# Mutations in a minibinder against an N-acetyltransferase domain-containing protein

The target was an N-acetyltransferase domain-containing protein from Gammaproteobacteria.

Target sequence: MKIVKVDSSNQHVYMNLAQAYEAEFSKIMQKKPDDNGVFPLDTELGGKVSGYLLYVDGVPAGHTAIANETNNHFEVCDFYVVPFFRKNQVGKSFISTLFKQLGGSWEMKQVEGADHAVKFWRDVVGTYTTENNIKQGYQEDTLDDPQWGIVTRQRFSHE

Starting binder sequence: MKEFRSVEDLSEEELEELEEYAELFVDFALSVKSKPAHVRLSEEMGISLEELSEVIIEVEERREQ

In silico complex, binder last:
């Protein structure tokens, strides 16, 4: 498993995987591609948003978009593992490795009623903070997000 | 729809479609940006977000076995 930050040399790989993600969700999201066959993305890279690629055995196997809001406070914006590589631990290993490499503080937000997503992140962050002896471990609260309404906010900090 | 159906009331075809959609959420670290997807699925299928989440968890557990 290798994680590579997106830059000008590999941005096309990220964009191809993002298009696969958009296509996979297109029926549910009622999204159509443009005249060139390209879907609009929910998260654009640039500014405070960095992209990362997951490689498994030299093959690009997933992507994520991470916002650095301020002072290394990170938010996971997009997260995707290509279906061929979906196994119990690949997604957890991907994000846990980024937690360790980037440090700082992190948050994830889930819409009201998304219990499966809350369960997934509680397990990932709980395992990570316990295994790394992080004193300011997993925290969970509710807030009114300007974009998404009432969300469960899941967070932790290395310091 | 103003009322949610029970998953038990879905046809065999609807249940197969629901489980196919649930695979889209398994092994994902869902972000806030992908949240509209399961809200729309809940509305389209006429099942509550709670029941949808239970199906997704069940699918995830089968794959982790």

All structures and binding outcomes described here were predicted in silico rather than measured.

## R63H

In this model, R63H appeared to leave the binder no better or worse at binding the target. The arginine, in the binder's third helix, had only grazed target R86, and the histidine only grazed target K87. Neither offered much to the interface, and the starting design remained the incumbent.

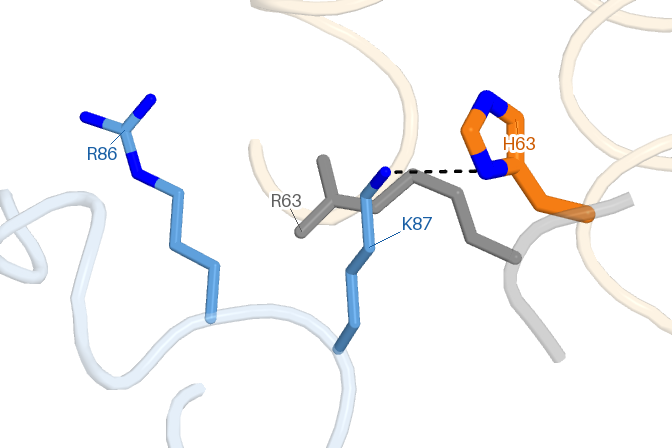
R63H near target R86 and K87, with the old side chain in gray, the new one in orange and target residues in blue. Throughout, dashed lines are the polar contacts of just the one model drawn; a bond that most other predictions lack is treated as absent in the text.

## V32M

V32M appeared inconsequential for predicted binding and was not retained. Valine, in the binder's second helix, had lightly brushed target E75 and C77. The longer methionine rested against both, and its backbone hydrogen-bonded to that of C77, yet this closer fit brought no evident advantage.

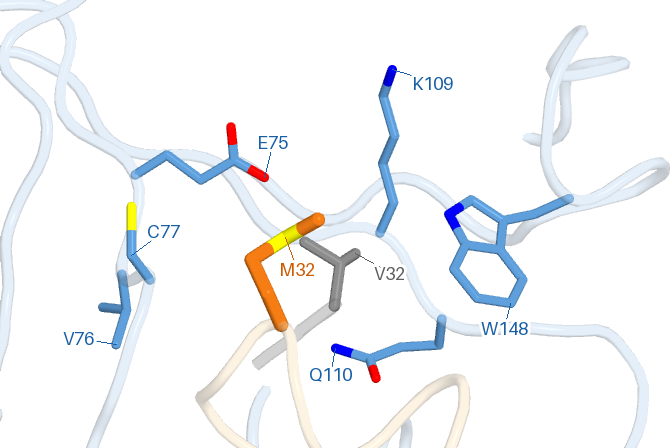
V32M with target E75, C77, K109 and W148.

## S34G

The S34G mutant's predicted engagement with the target remained steady, so the incumbent stood. Neither serine nor glycine made a persistent target contact from this second-helix position, which probably explains why the side chain was dispensable.

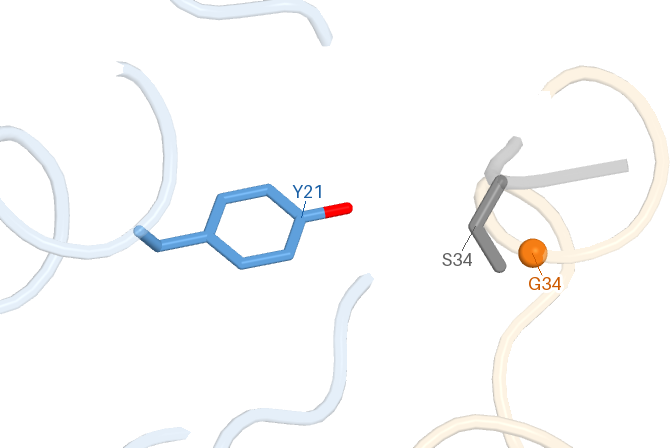
S34G beside target Y21.

## L24F + D27S + A37S

In this model, L24F + D27S + A37S left the binder worse at binding, and the mutant was discarded. In the binder's first helix, L24 had lain against target E24 and F25, and D27 against target R86. Binder A37, in the second helix, had skimmed target F25, I28 and M29. The mutant could not be placed reliably. Added bulk, a lost negative charge or a hydroxyl beside nonpolar residues could each have been responsible.

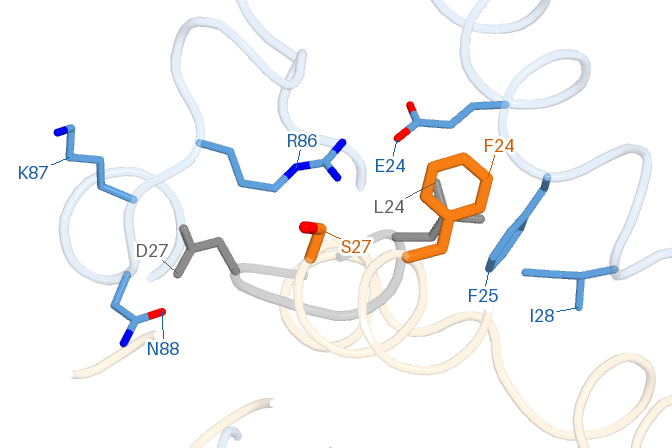
L24F + D27S with target E24, F25, I28 and R86.

## R63P

R63P appeared to make little difference to predicted binding and was set aside. Proline gave up the arginine's marginal contact with target R86. Elsewhere, binder E23 formed a salt bridge with target K87 and binder F28 reached target F79, while binder K33 left target D42. Proline usually disrupts helices, but may have been tolerated so near the chain's end.

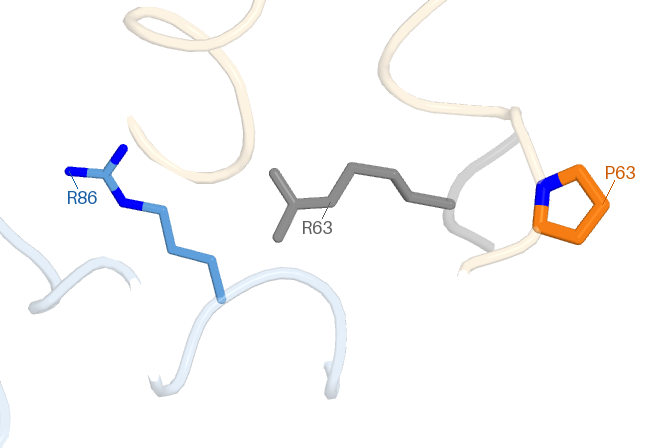
R63P beside target R86.

## S53H

The S53H mutant's predicted engagement with the target faded, and the serine was kept. From the binder's third helix, it had rested against target D115 and hydrogen-bonded to the backbone of target G113 and D115. No dependable pose emerged with histidine, whose ring was plausibly too large for such a close approach to the target's main chain.

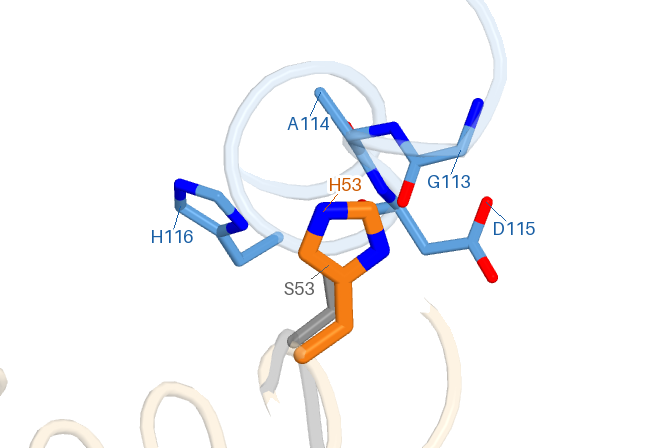
S53H, laid onto the earlier design's pose, with target G113, A114, D115 and H116.

## I56M

In this model, I56M left the binder worse at binding and was rejected. The isoleucine, one turn further along the third helix, had leaned on target H116, whereas the mutant's placement was uncertain. A compact, branched side chain may have supported the histidine ring better than flexible methionine.

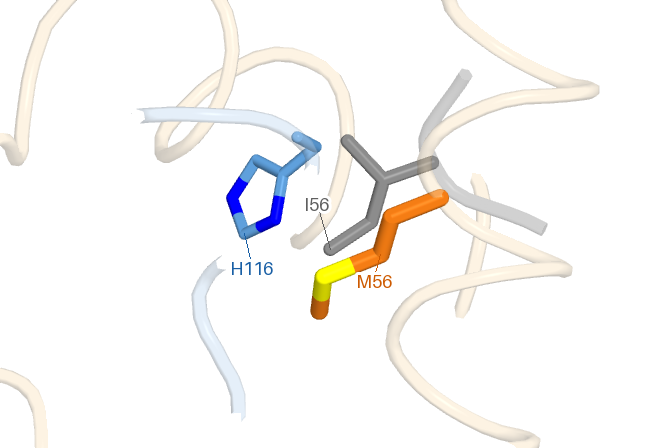
I56M beside target H116.

## Y21F + H38F + L49R

Y21F + H38F + L49R appeared highly beneficial to predicted binding, and this mutant became the incumbent. Binder F21 kept the tyrosine's contacts with target K27 and I28. In the second helix, binder H38 had touched target A114 and H116, and phenylalanine extended this footprint to V111 and G113. In the third, binder R49 preserved the leucine's contact with target G113 and added a hydrogen bond to the backbone of target E112.

Binder S53 also exchanged its backbone partner, target G113, for H116, and binder R40 lost contact with target M29. Broader nonpolar coverage and the arginine's hydrogen bond were both plausible sources of the gain, but no single mutation could be credited.

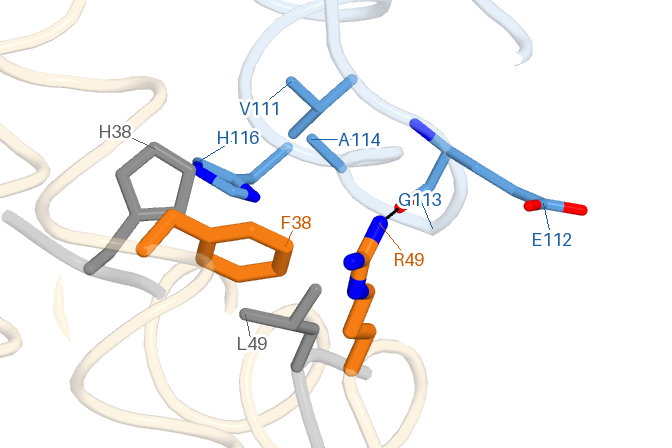
H38F + L49R with target V111, E112, G113, A114 and H116.

## F38S

The F38S mutant's predicted engagement with the target fell sharply, so phenylalanine stayed. Its ring had spanned target V111, G113, A114 and H116, and with serine no reliable complex was obtained. A small polar side chain presumably left this patch uncovered. This showed the ring's importance relative to serine, without establishing how much it had improved on histidine.

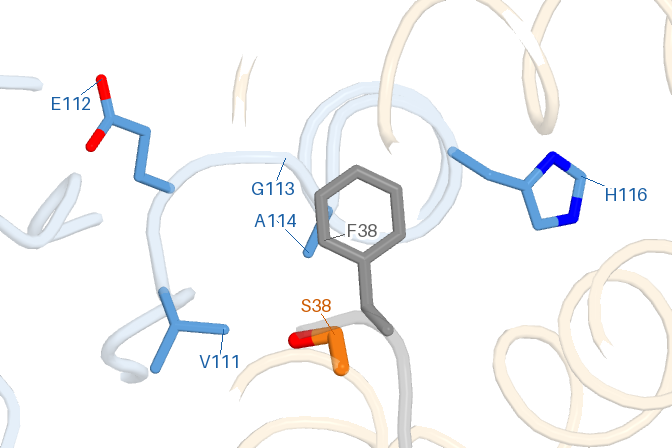
F38S with target V111, G113, A114 and H116.

## S31V

In this model, S31V left the binder far worse at binding, and the incumbent was unchanged. Serine, in the loop between the binder's first two helices, had hydrogen-bonded to target Y21. Valine had no hydroxyl with which to do so and made no lasting target contact, suggesting that this small polar anchor mattered.

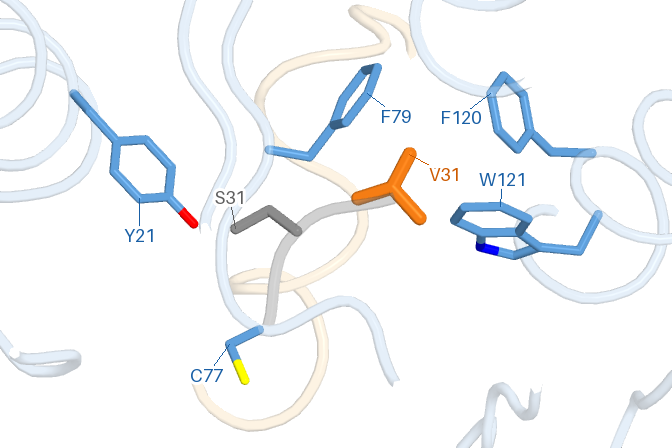
S31V with target Y21, C77 and F79.

## K35F

K35F appeared severely detrimental to predicted binding and was discarded. The lysine, in the binder's second helix, had lain along target V111 and W148. Phenylalanine retained both and added target K109 and Q110, while binder A29 and I57 reached target A117 and K119, respectively. These added contacts did not explain the decline, although the site may have needed lysine's flexibility or charge.

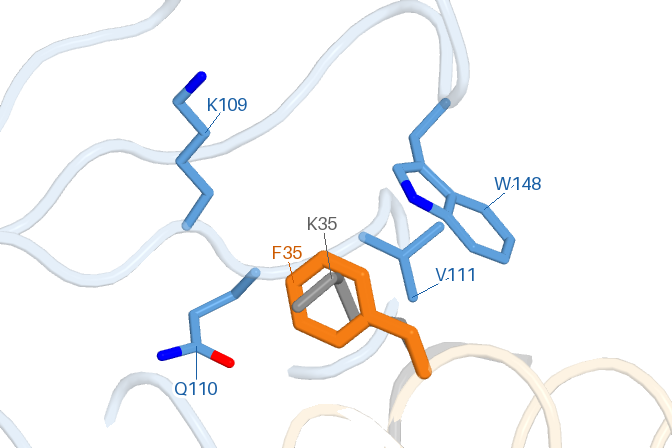
K35F with target K109, Q110, V111 and W148.

## L30D

The L30D mutant's predicted engagement with the target weakened, and it was not adopted. From the binder's loop, leucine had nestled among target F79, I95, F120 and W121. Aspartate kept only W121 and lay instead against target M108 and Q110, as might be expected of a charge disfavored in a hydrophobic pocket. Binder F28 gained target F79, but binder A37 lost target I28, and binder R40 lost its hydrogen bond to target Q30.

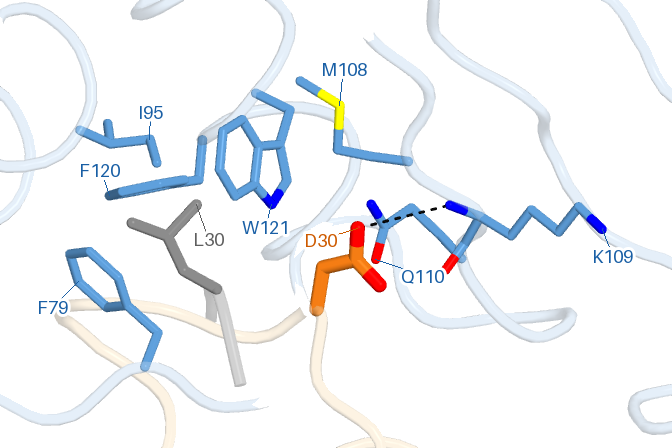
L30D with target F79, I95, M108, Q110, F120 and W121.

## S31M

In this model, S31M left the binder far worse at binding, and serine was again retained. Methionine replaced the hydrogen bond to target Y21 with packing against target Y21 and F79, while binder R40 traded its hydrogen bond to target Q30 for contact with M29. Both nonpolar replacements thus fared badly whether or not they touched the target, pointing to a need for serine's hydroxyl, its small size or both.

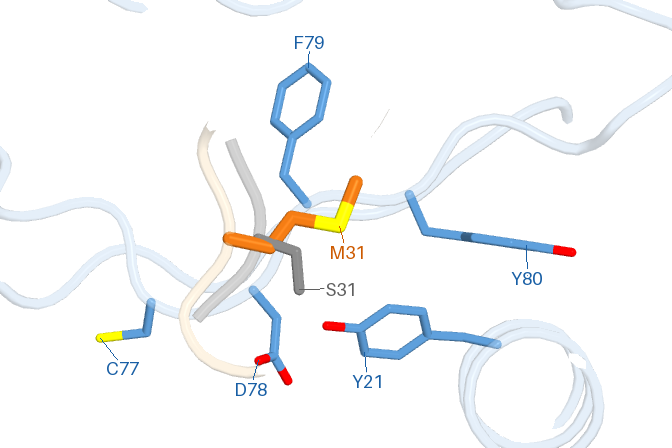
S31M with target Y21, C77, F79 and Y80.

## F28M

F28M appeared beneficial to predicted binding and was carried forward in a new incumbent. The phenylalanine, at the end of the binder's first helix, had contacted target Y21 and F25. Methionine kept target F25 and exchanged Y21 for Y80. Its flexible chain may have fitted among these aromatic residues more easily than a rigid ring.

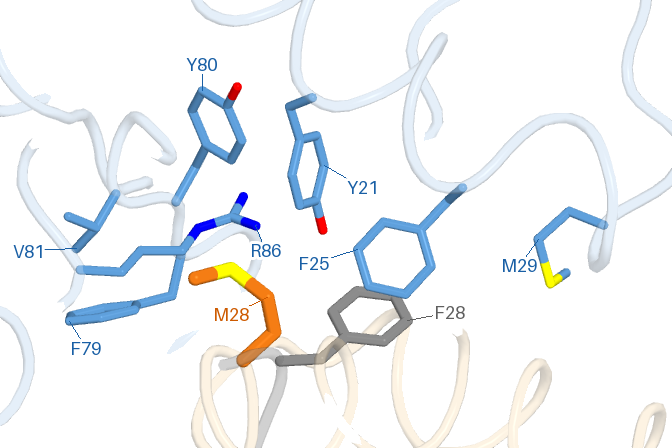
F28M with target Y21, F25, F79 and Y80.

## E17A

The E17A mutant's predicted engagement with the target held steady, leaving the incumbent in place. Alanine removed a salt bridge from the binder's first helix to target K27 and made no stable contact of its own. Binder M28 and S31 gained packing against target Y21, and binder R40 lost its hydrogen bond to target Q30. The salt bridge seemed to be worth little.

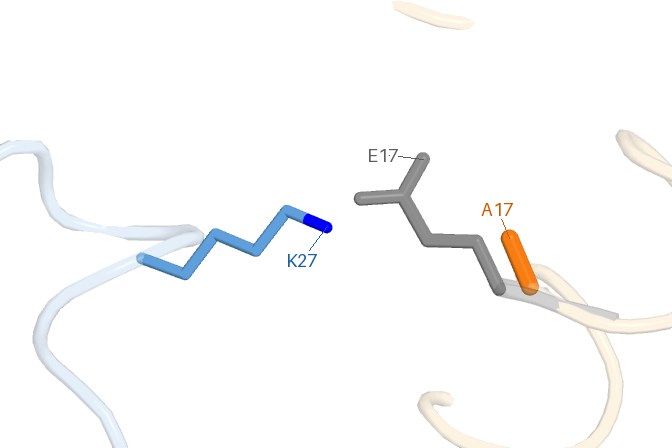
E17A beside target K27.

## F25I

In this model, F25I left the binder better at binding, and the mutant became the incumbent. The first-helix phenylalanine had no persistent target contact by this stage, whereas isoleucine settled against target I28. Binder L24 also reached I28, and binder D27 met target F25, though it came close to the like-charged target E24.

Binder E17 lost its salt bridge to target K27, binder M28 its contact with target Y80, and binder K35 a hydrogen bond to the backbone of target K109. Closer aliphatic packing around target I28 may have outweighed these costs.

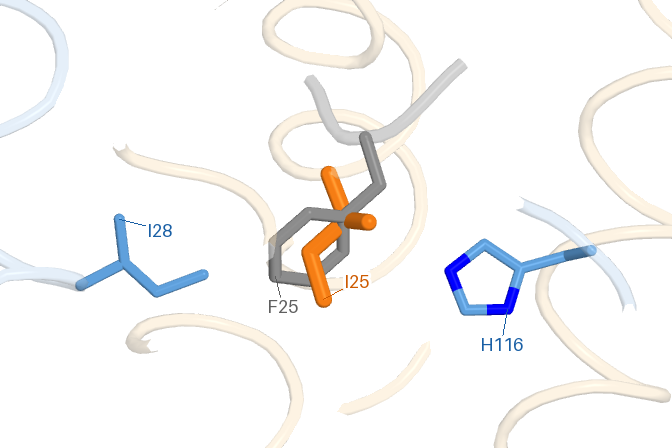
F25I with target I28 and H116.

## F21Q + A37Y + R49M

F21Q + A37Y + R49M appeared strongly detrimental to predicted binding and was rejected. Binder F21 had covered target K27 and I28, binder A37 had abutted target I28, and binder R49 had touched target G113 and hydrogen-bonded to the backbone of target E112. The mutant yielded no trustworthy pose. Lost aromatic packing, crowding by tyrosine and removal of a hydrogen-bond donor were all possible causes that could not be separated.

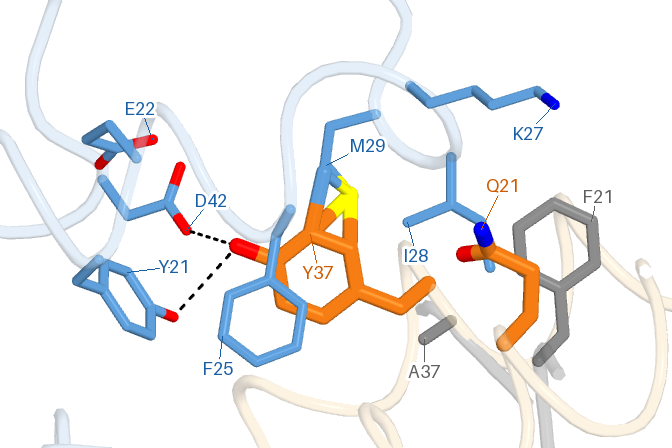
F21Q + A37Y with target F25, K27, I28 and M29.

## What the target wanted from a binder

The best design carried Y21F + F25I + F28M + H38F + L49R. It was predicted to bind far better than the starting design, with a confidently modelled interface.

Final binder sequence: MKEFRSVEDLSEEELEELEEFAELIVDMALSVKSKPAFVRLSEEMGISREELSEVIIEVEERREQ

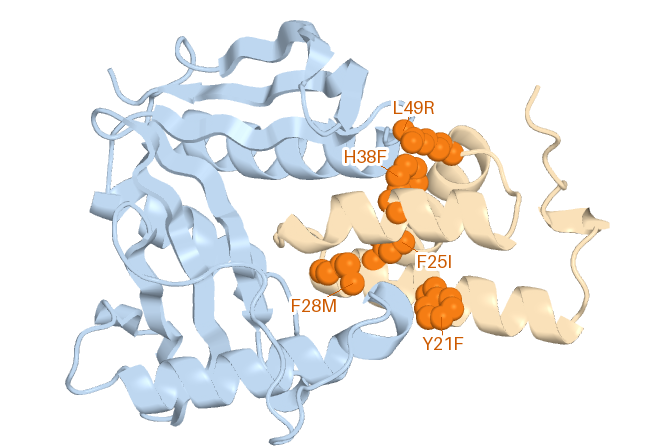
The final complex, with the target in pale blue, the binder in pale orange and side chains differing from the start as orange spheres.

The predictions favored nonpolar side chains of suitable shape. Binder F21, L24, I25 and A37 gathered around target I28, and binder M28 met target F25, with isoleucine and methionine each preferred to phenylalanine. Binder L30 occupied the pocket formed by target F79, I95, F120 and W121. A ring at binder position 38 covered the target surface from V111 to H116, and binder I56 also supported H116.

Among polar residues, the predictions favored serine at binder position 31, bonded to target Y21, and at 53, bonded to the backbone of target D115 and H116. Lysine was preferred at binder position 35, against target V111 and W148. Binder R49 bonded to the backbone of target E112, although its contribution was never isolated.

The changes to avoid, on these predictions, were a negative charge at binder position 30, nonpolar replacements at 31, an aromatic ring at 35 or 53, a small polar residue at 38 and methionine at 56. Binder positions 17, 32, 34 and 63 were indifferent to the mutations tried, and additional contacts alone did not ensure better predicted binding.